Student: The target is a DUF4249 family protein from Persicobacter.

Target sequence: MVGMTFLGLSSCDTCSDCGPEQTNPYVVLNFFENQEGTPSVRLMATAYGIKDDGSLSDEFGIEDSVTTMNLPLDMNTPRAKYRLEVIKKRGEVELQPIEFDFELTYDLTETLDPRNIVRVVATNVKPEGEPSNGNDKVRSFEVICNDESADCISEHTNVNIVFILN

Starting binder: SERIRRLERFVEDLEEYARTGVYDDEEVRRRALAAGFPEDAAEELVAGAAVGTPEEKRRYFRNKAKVLEHFVRVLERDQ

Modelled complex:
């Protein structure tokens, strides 16, 4: 290495973590209410990641007055835990808050986009266990692959999670 | 159950919109309301269909149909 160089810098700004990222892998959360006459609900939702030590990440998803929410997957591990805080709405009235944790497992898979660029996607997305602290508040937690492929690739809104709230 | 029948009818409507690509915003809103959707949820559904290519719109309706069908199946299990 040239320890004293007035001519050039030694580093290229190549980042070993900088793969081609054409799309952020995510799943779509869908919220329904079990109450009669309300097959869909609008709500305020806040999402956090839960770290291995049990602490929360900075909040990374805040949606107001939505029936769905996009939830990014952790592309560094084949699993992710989340805390979701949901406030159901009826018009301008905010109902009782619901808080619950849930976990997803999946495979991290390399694939080629139409330009033959390698990207990492999540496949085989599955729920892990039951939502915690929310069993009385969350009736259903299921993963649906909309385009009937067994791949459950987290692209193009293909992977949906259904929560039915009590 | 009348609630379940209305929702199943709406699933069929959404599947038809996805298959044909033919729909009208007022019809979608009206049918969503008849199925029991609150007005603001029906408006969100219509707004979501308003953007995109024809193929993206068909995919939008297919996705909505599959999610709603799942909700209906859960309700049926509880009967």
């Amino acid at each position: 290495m040239v320890g004293m160089t007035f001519l050039g810098l030694s580093s290229c700004d190549t980042c070993s973590d900088c793969g081609p990222e054409q799309t952020n892998p995510y799943v779509v959360l869908n919220f329904f209410e079990n109450q009669e006459g309300t097959p869909s609900v609008r709500l305020m939702a806040t999402a956090y990641g839960i770290k291995d030590d049990g602490s929360l990440s900075d909040e990374f998803g805040i949606e107001d007055s939505v029936t769905t929410m996009n939830l990014p997957l952790d592309m560094n591990t084949p699993r992710a835990k989340y805390r979701l805080e949901v406030i159901k709405k009826r018009g301008e009235v905010e109902l009782q808050p619901i808080e619950f944790d849930f976990e997803l497992t999946y495979d991290l898979t390399e694939t080629l986009d139409p330009r033959n660029i390698v990207r990492v996607v999540a496949t085989n997305v599955k729920p892990e266990g039951e939502p915690s602290n929310g069993n009385d508040k969350v009736r259903s937690f299921e993963v649906i692959c909309n385009d009937e492929s067994a791949d459950c690739i987290s692209e193009h809104t293909n992977v949906n999670i259904v929560f039915i709230l009590n | 159950s009348e609630r379940i029948r209305r929702l199943e009818r709406f699933v069929e409507d959404l599947e038809e919109y996805a298959r044909t690509g033919v729909y009208d915003d007022e019809e979608v809103r009206r049918r969503a309301l008849a199925a029991g959707f609150p007005e603001d949820a029906a408006e969100e559904l219509v707004a979501g269909a308003a953007v995109g290519t024809p193929e993206e719109k068909r995919r939008y309706f297919r996705n909505k149909a599959k999610v709603l069908e799942h909700f209906v199946r859960v309700l049926e299990r509880d009967q």

Tutor: All structures and binding effects discussed here are predicted, not measured.

Student: What do the binder substitutions A35S and N63M do?

Tutor: Ala35, in helix 2, grazes target Pro39; Asn63, in helix 4, hydrogen-bonds to target Asn146 and Thr157. The mutant ranks higher and becomes the working design. Ser35 makes no lasting contact, while Met63 lies across target Ile144, Cys145, Asn146 and Asn160, and binder Val67 gains target Val162. Broader nonpolar packing may help, though neither substitution is tested alone.

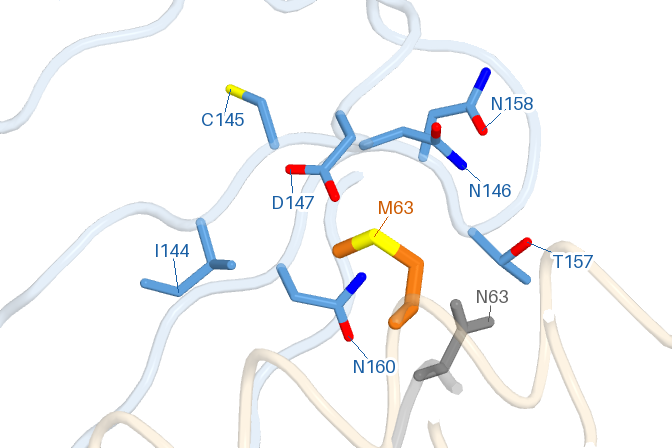
N63M near target Ile144, Asn146 and Asn160, with the old side chain gray, the new orange and target residues blue. Each close-up shows one of several predicted models, with close polar atoms joined by dashes; the text counts only contacts that most of the models share.

Student: What about A49L and G52D?

Tutor: Ala49, in helix 3, and Gly52, in a loop, have no stable partner on the target. The mutant ranks about level with the working design and is not kept. Neither new side chain engages the target, which probably explains the tie.

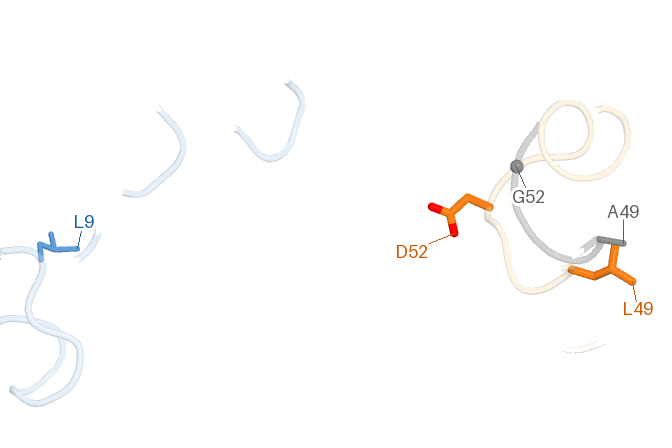
A49L and G52D, with target Leu9.

Student: And R62V, in helix 4?

Tutor: Arg62 forms a salt bridge with target Glu148. The prediction hardly changes, so arginine stays. Val62 only brushes target Asn146, and binder Lys66 loses its contact there. The bridge apparently contributes little.

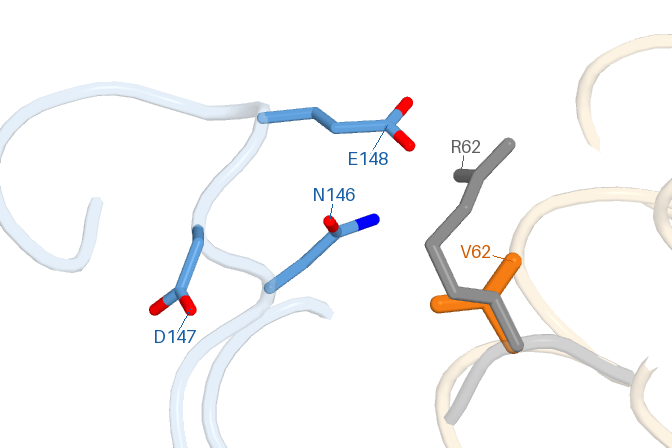
R62V beside target Asn146, Asp147 and Glu148.

Student: How do Y23N and R59K fare?

Tutor: Loop residue Tyr23 is off the interface, while Arg59, in helix 4, rests against target Asn146. This mutant scores about the same and is set aside. Asn23 finds no partner and Lys59 just reaches target Asn146, so that packing seems dispensable here.

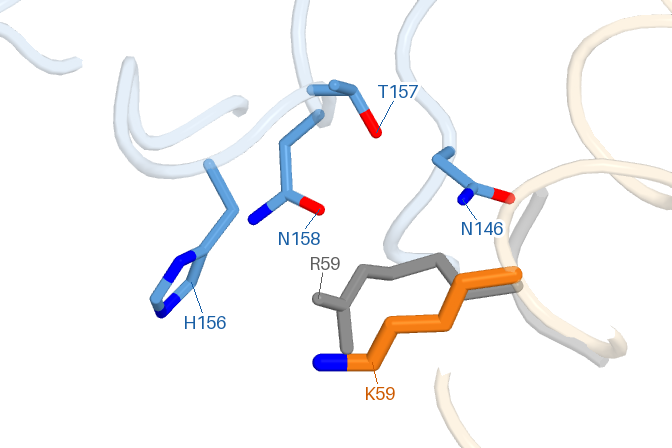
R59K near target Asn146, Thr157 and Asn158.

Student: What happens with E27R?

Tutor: Glu27, in helix 2, makes no persistent target contact. The ranking is essentially unchanged, and glutamate remains. Arg27 makes none either, so the charge reversal probably goes unfelt at the interface.

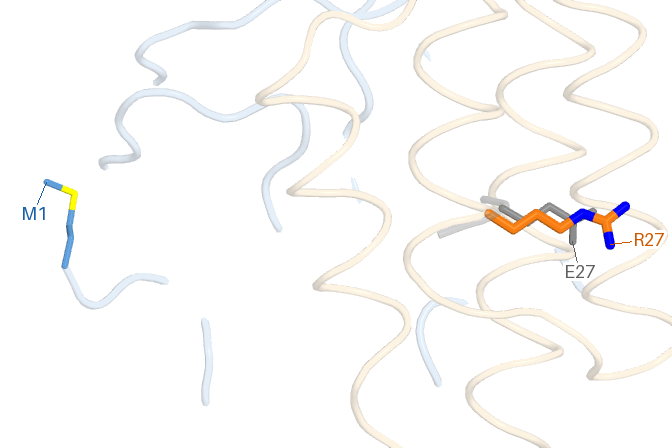
E27R, with target Met1.

Student: And E44S together with R77E?

Tutor: Glu44, in helix 3, touches and hydrogen-bonds to target Thr67; Arg77, in helix 4, has no regular partner. The pair comes out ahead in the prediction and joins the working design. Ser44 only skims target Thr67, but Glu77 forms a salt bridge with target Arg139. Replacing a like charge with an opposite one plausibly helps, although Ser44 may contribute too.

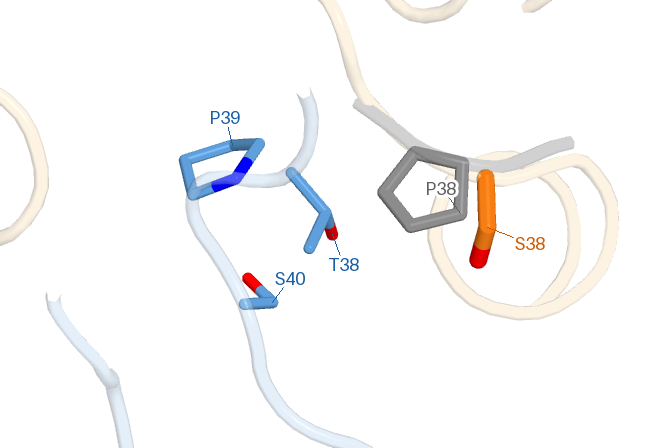
E44S near target Arg42, Thr67 and Thr68.

Student: How does P38S with V51Y compare?

Tutor: That mutant precedes E44S and R77E, so it is compared with the working design carrying only A35S and N63M. Both positions lie in loops: Pro38 lightly touches target Thr38 and Ser40, and Val51 has no partner. It ranks about level and is not kept. Ser38 grazes target Thr38 and Tyr51 stays unengaged, so the interface seems little altered.

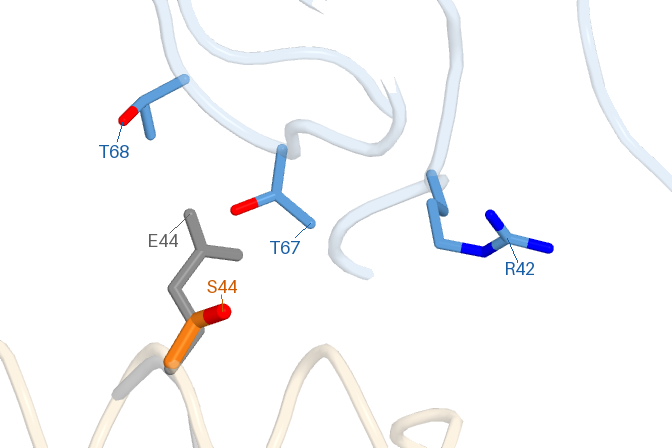
E44S beside target Arg42, Thr67 and Thr68.

Student: With Ser44 and Glu77 in place, what do E77M and D78S do?

Tutor: Both helix 4 acids pair with target Arg139, and Asp78 also hydrogen-bonds to target Asn34. The mutant scores below the working design and is dropped. Met77 holds no contact, and Ser78 offers target Arg139 only a hydrogen bond. Losing both negative charges is the likely cost.

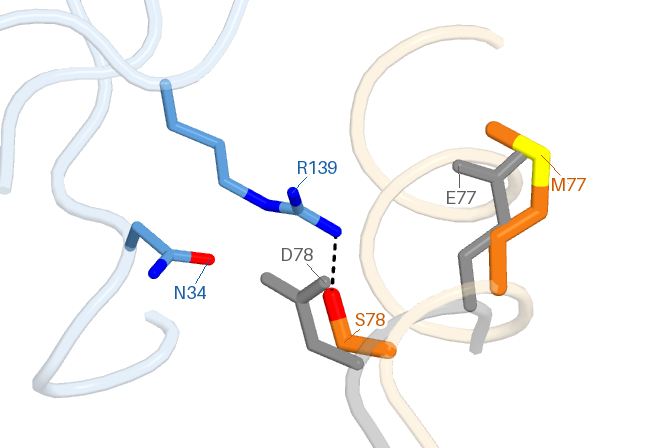
E77M and D78S near target Asn34 and Arg139.

Student: What about P38A and F71H?

Tutor: Binder Pro38 leans on target Thr38. Phe71, in helix 4, nestles among target Phe32, Glu33, Gly37, Thr38, Pro39 and Ile164. The mutant ranks far lower. It cannot be placed reliably on the target, so its contacts are unknown. Histidine may be too polar for this hydrophobic patch, but Ala38 could share the blame.

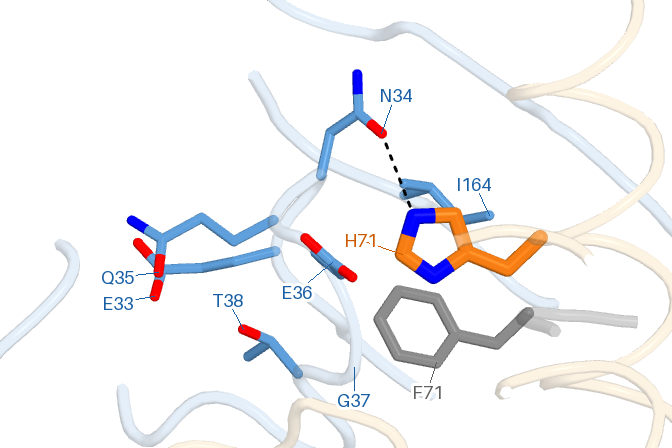
F71H near target Glu33, Thr38 and Ile164.

Student: And F37R?

Tutor: Loop residue Phe37 sits against target Pro39 and Ser40. This substitution scores above the working design and is carried forward. Arg37 lies against target Phe32, possibly in a cation–aromatic interaction. Binder Arg3, in helix 1, also moves its hydrogen bonding from the backbone of target Glu36 to that of Glu33 and Asn34, while binder Leu7 loses target Pro39. The gain may partly reflect this rearrangement.

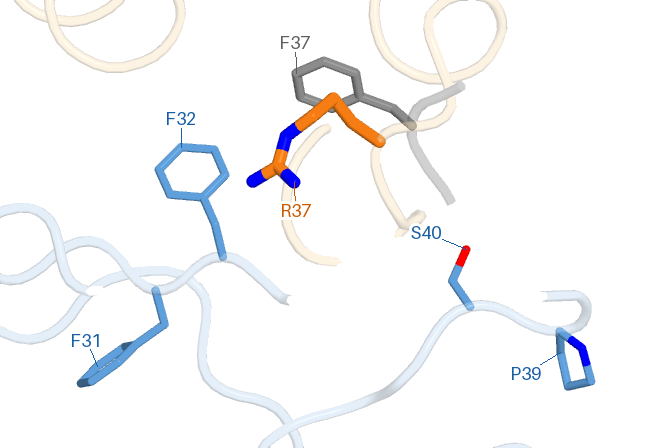
F37R near target Phe32, Pro39 and Ser40.

Student: How about S44L with R59K?

Tutor: Ser44 grazes target Thr67 and Thr68. Arg59 now has a backbone hydrogen bond with target Asn146 and a hydrogen bond to target Asn158. The mutant comes out far behind in the prediction. Leu44 meets target Val66, but Lys59 keeps neither bond; binder Met63 also loses target Asn158, and binder Lys64 its hydrogen bond to target Asn30. Lysine was tolerated before Arg59 had these bonds, so their loss, leucine's bulk or both may be responsible.

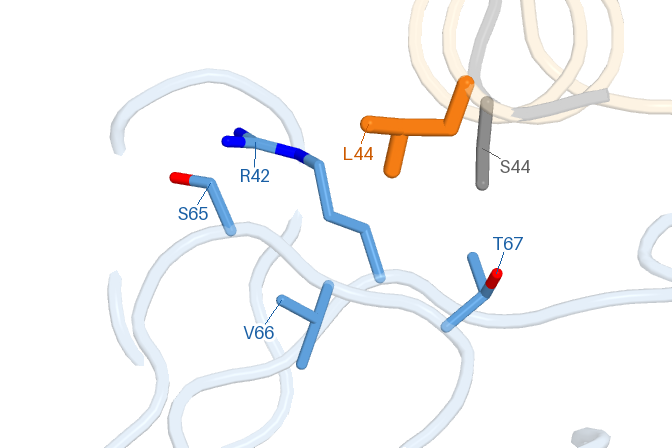
S44L near target Val66 and Thr67, with the old binder laid onto the new pose.

Student: What do P38V and F71W give?

Tutor: Pro38 now contacts target Ser40, and Phe71 target Phe32 and Ile164. The result scores far below the working design, again without a trustworthy binding arrangement. Tryptophan may be too large where histidine was too polar. However, both mutants also replace Pro38, and only its earlier tolerance of serine points toward position 71.

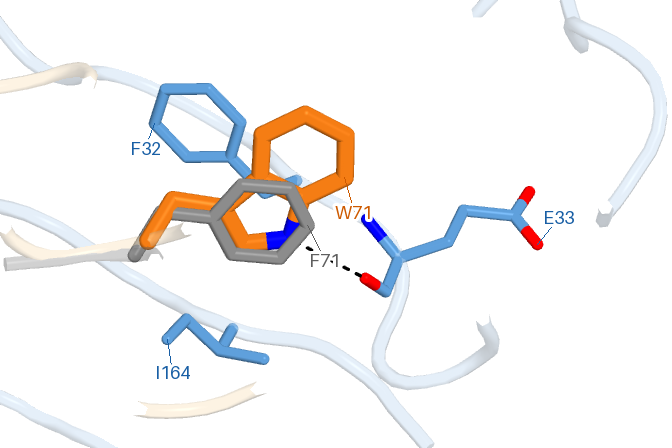
F71W beside target Phe32, Glu33 and Ile164.

Student: And Y60T with D78H, both in helix 4?

Tutor: Tyr60 has no lasting target contact; Asp78 bridges to target Arg139. This mutant ranks lower. Thr60 remains unengaged, His78 merely rests against that arginine, and binder Glu77 loses its bridge too. Binder Lys64 lets go of target Asn30, although binder Asp40 gains a bridge to target Arg42. Lost charge pairing again seems the likeliest cause.

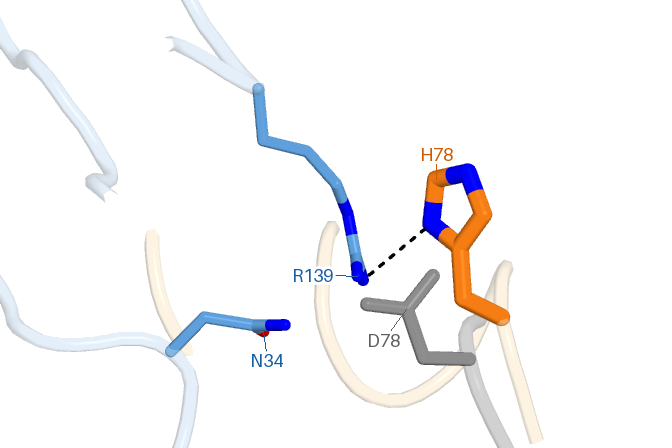
D78H near target Asn34 and Arg139.

Student: What happens with A41P and K64R?

Tutor: Ala41, in helix 3, touches target Thr67, and Lys64, in helix 4, hydrogen-bonds to target Asn30. The pair comes out behind in the prediction. Both contacts survive, and Arg64 adds a bond to target Asn160. Binder Arg3 gains a bridge to target Glu36, while binder Met63 loses target Asn158. These contacts do not clearly explain the drop; proline may strain the helix.

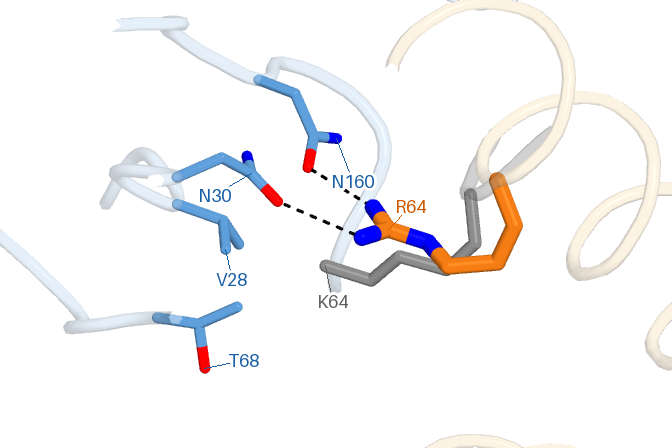
K64R near target Asn30 and Asn160.

Student: How do R3P and V67N compare?

Tutor: Arg3 bonds to the backbone of target Glu33 and Asn34 and touches Glu36. Val67, in helix 4, fits against target Asn30, Phe32, Asn160 and Val162. The mutant ranks much lower, and the binder shifts position. Pro3 retains only the Glu36 contact. Asn67 hydrogen-bonds to both neighboring target asparagines but loses Phe32. Binder Arg6 also loses its bridge to target Glu36, and binder Ala41 leaves target Thr67. The new polar bonds apparently cannot offset these losses, though the substitutions' effects are inseparable.

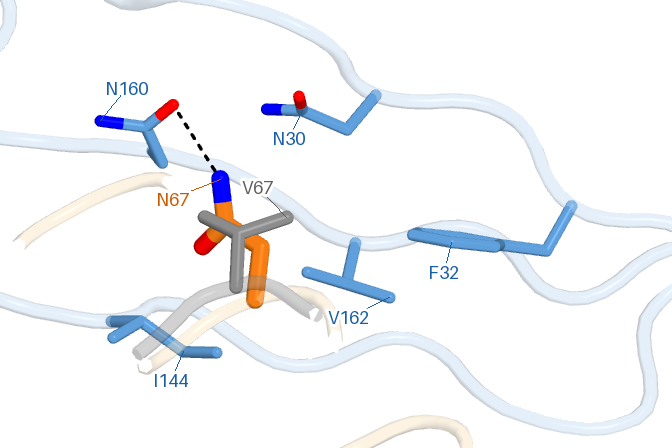
V67N among target Asn30, Phe32, Asn160 and Val162.

Student: And D40N with R62S?

Tutor: Asp40, in helix 3, hydrogen-bonds to target Ser65, while Arg62 just reaches target Asn146. The mutant roughly ties with the working design, which stays. Asn40 preserves the bond and adds contact with target Thr67; Ser62 has no partner. Neither original charge appears essential.

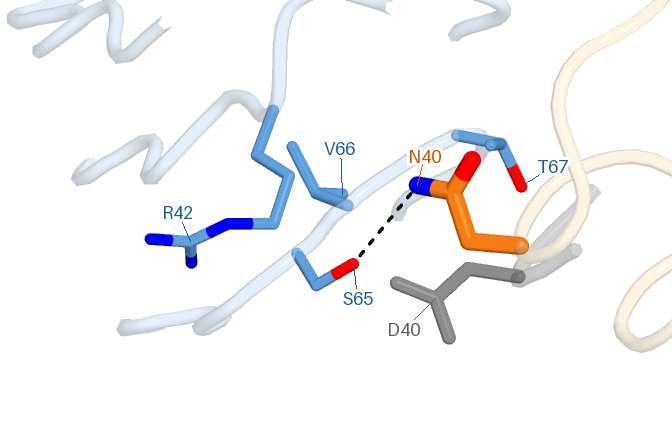
D40N near target Arg42, Ser65 and Thr67.

Student: Which design is best overall?

Tutor: The one carrying A35S, F37R, E44S, N63M and R77E. It ranks far higher than the start, with a confidently predicted interface.

Final binder: SERIRRLERFVEDLEEYARTGVYDDEEVRRRALASGRPEDAAESLVAGAAVGTPEEKRRYFRMKAKVLEHFVRVLEEDQ

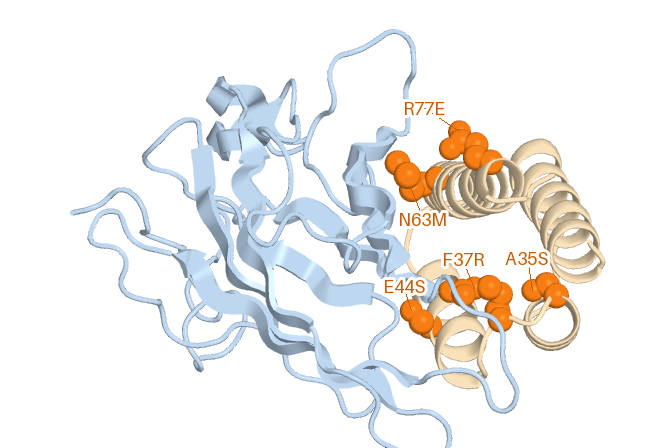
The final complex, with the target pale blue, the binder pale orange and side chains that differ from the start as orange spheres.

Student: So what does this target want from a binder?

Tutor: The predictions favor helix 4 laying nonpolar side chains across the target's strands: Met63 against target Ile144, Val67 against target Phe32 and Val162, and Phe71 and Val74 against target Ile164. They also favor acids at binder positions 77 and 78, facing target Arg139, and arginine at 37, beside target Phe32. Around this core, binder Arg3, Arg59 and Lys64 supply hydrogen bonds that seem worth preserving.

Judging from paired substitutions, the predictions discourage histidine or tryptophan at 71, asparagine at 67, leucine at 44, proline at helical positions 3 and 41, and removing the acids at 77 and 78. Changes confined to positions off the interface offer little predicted benefit.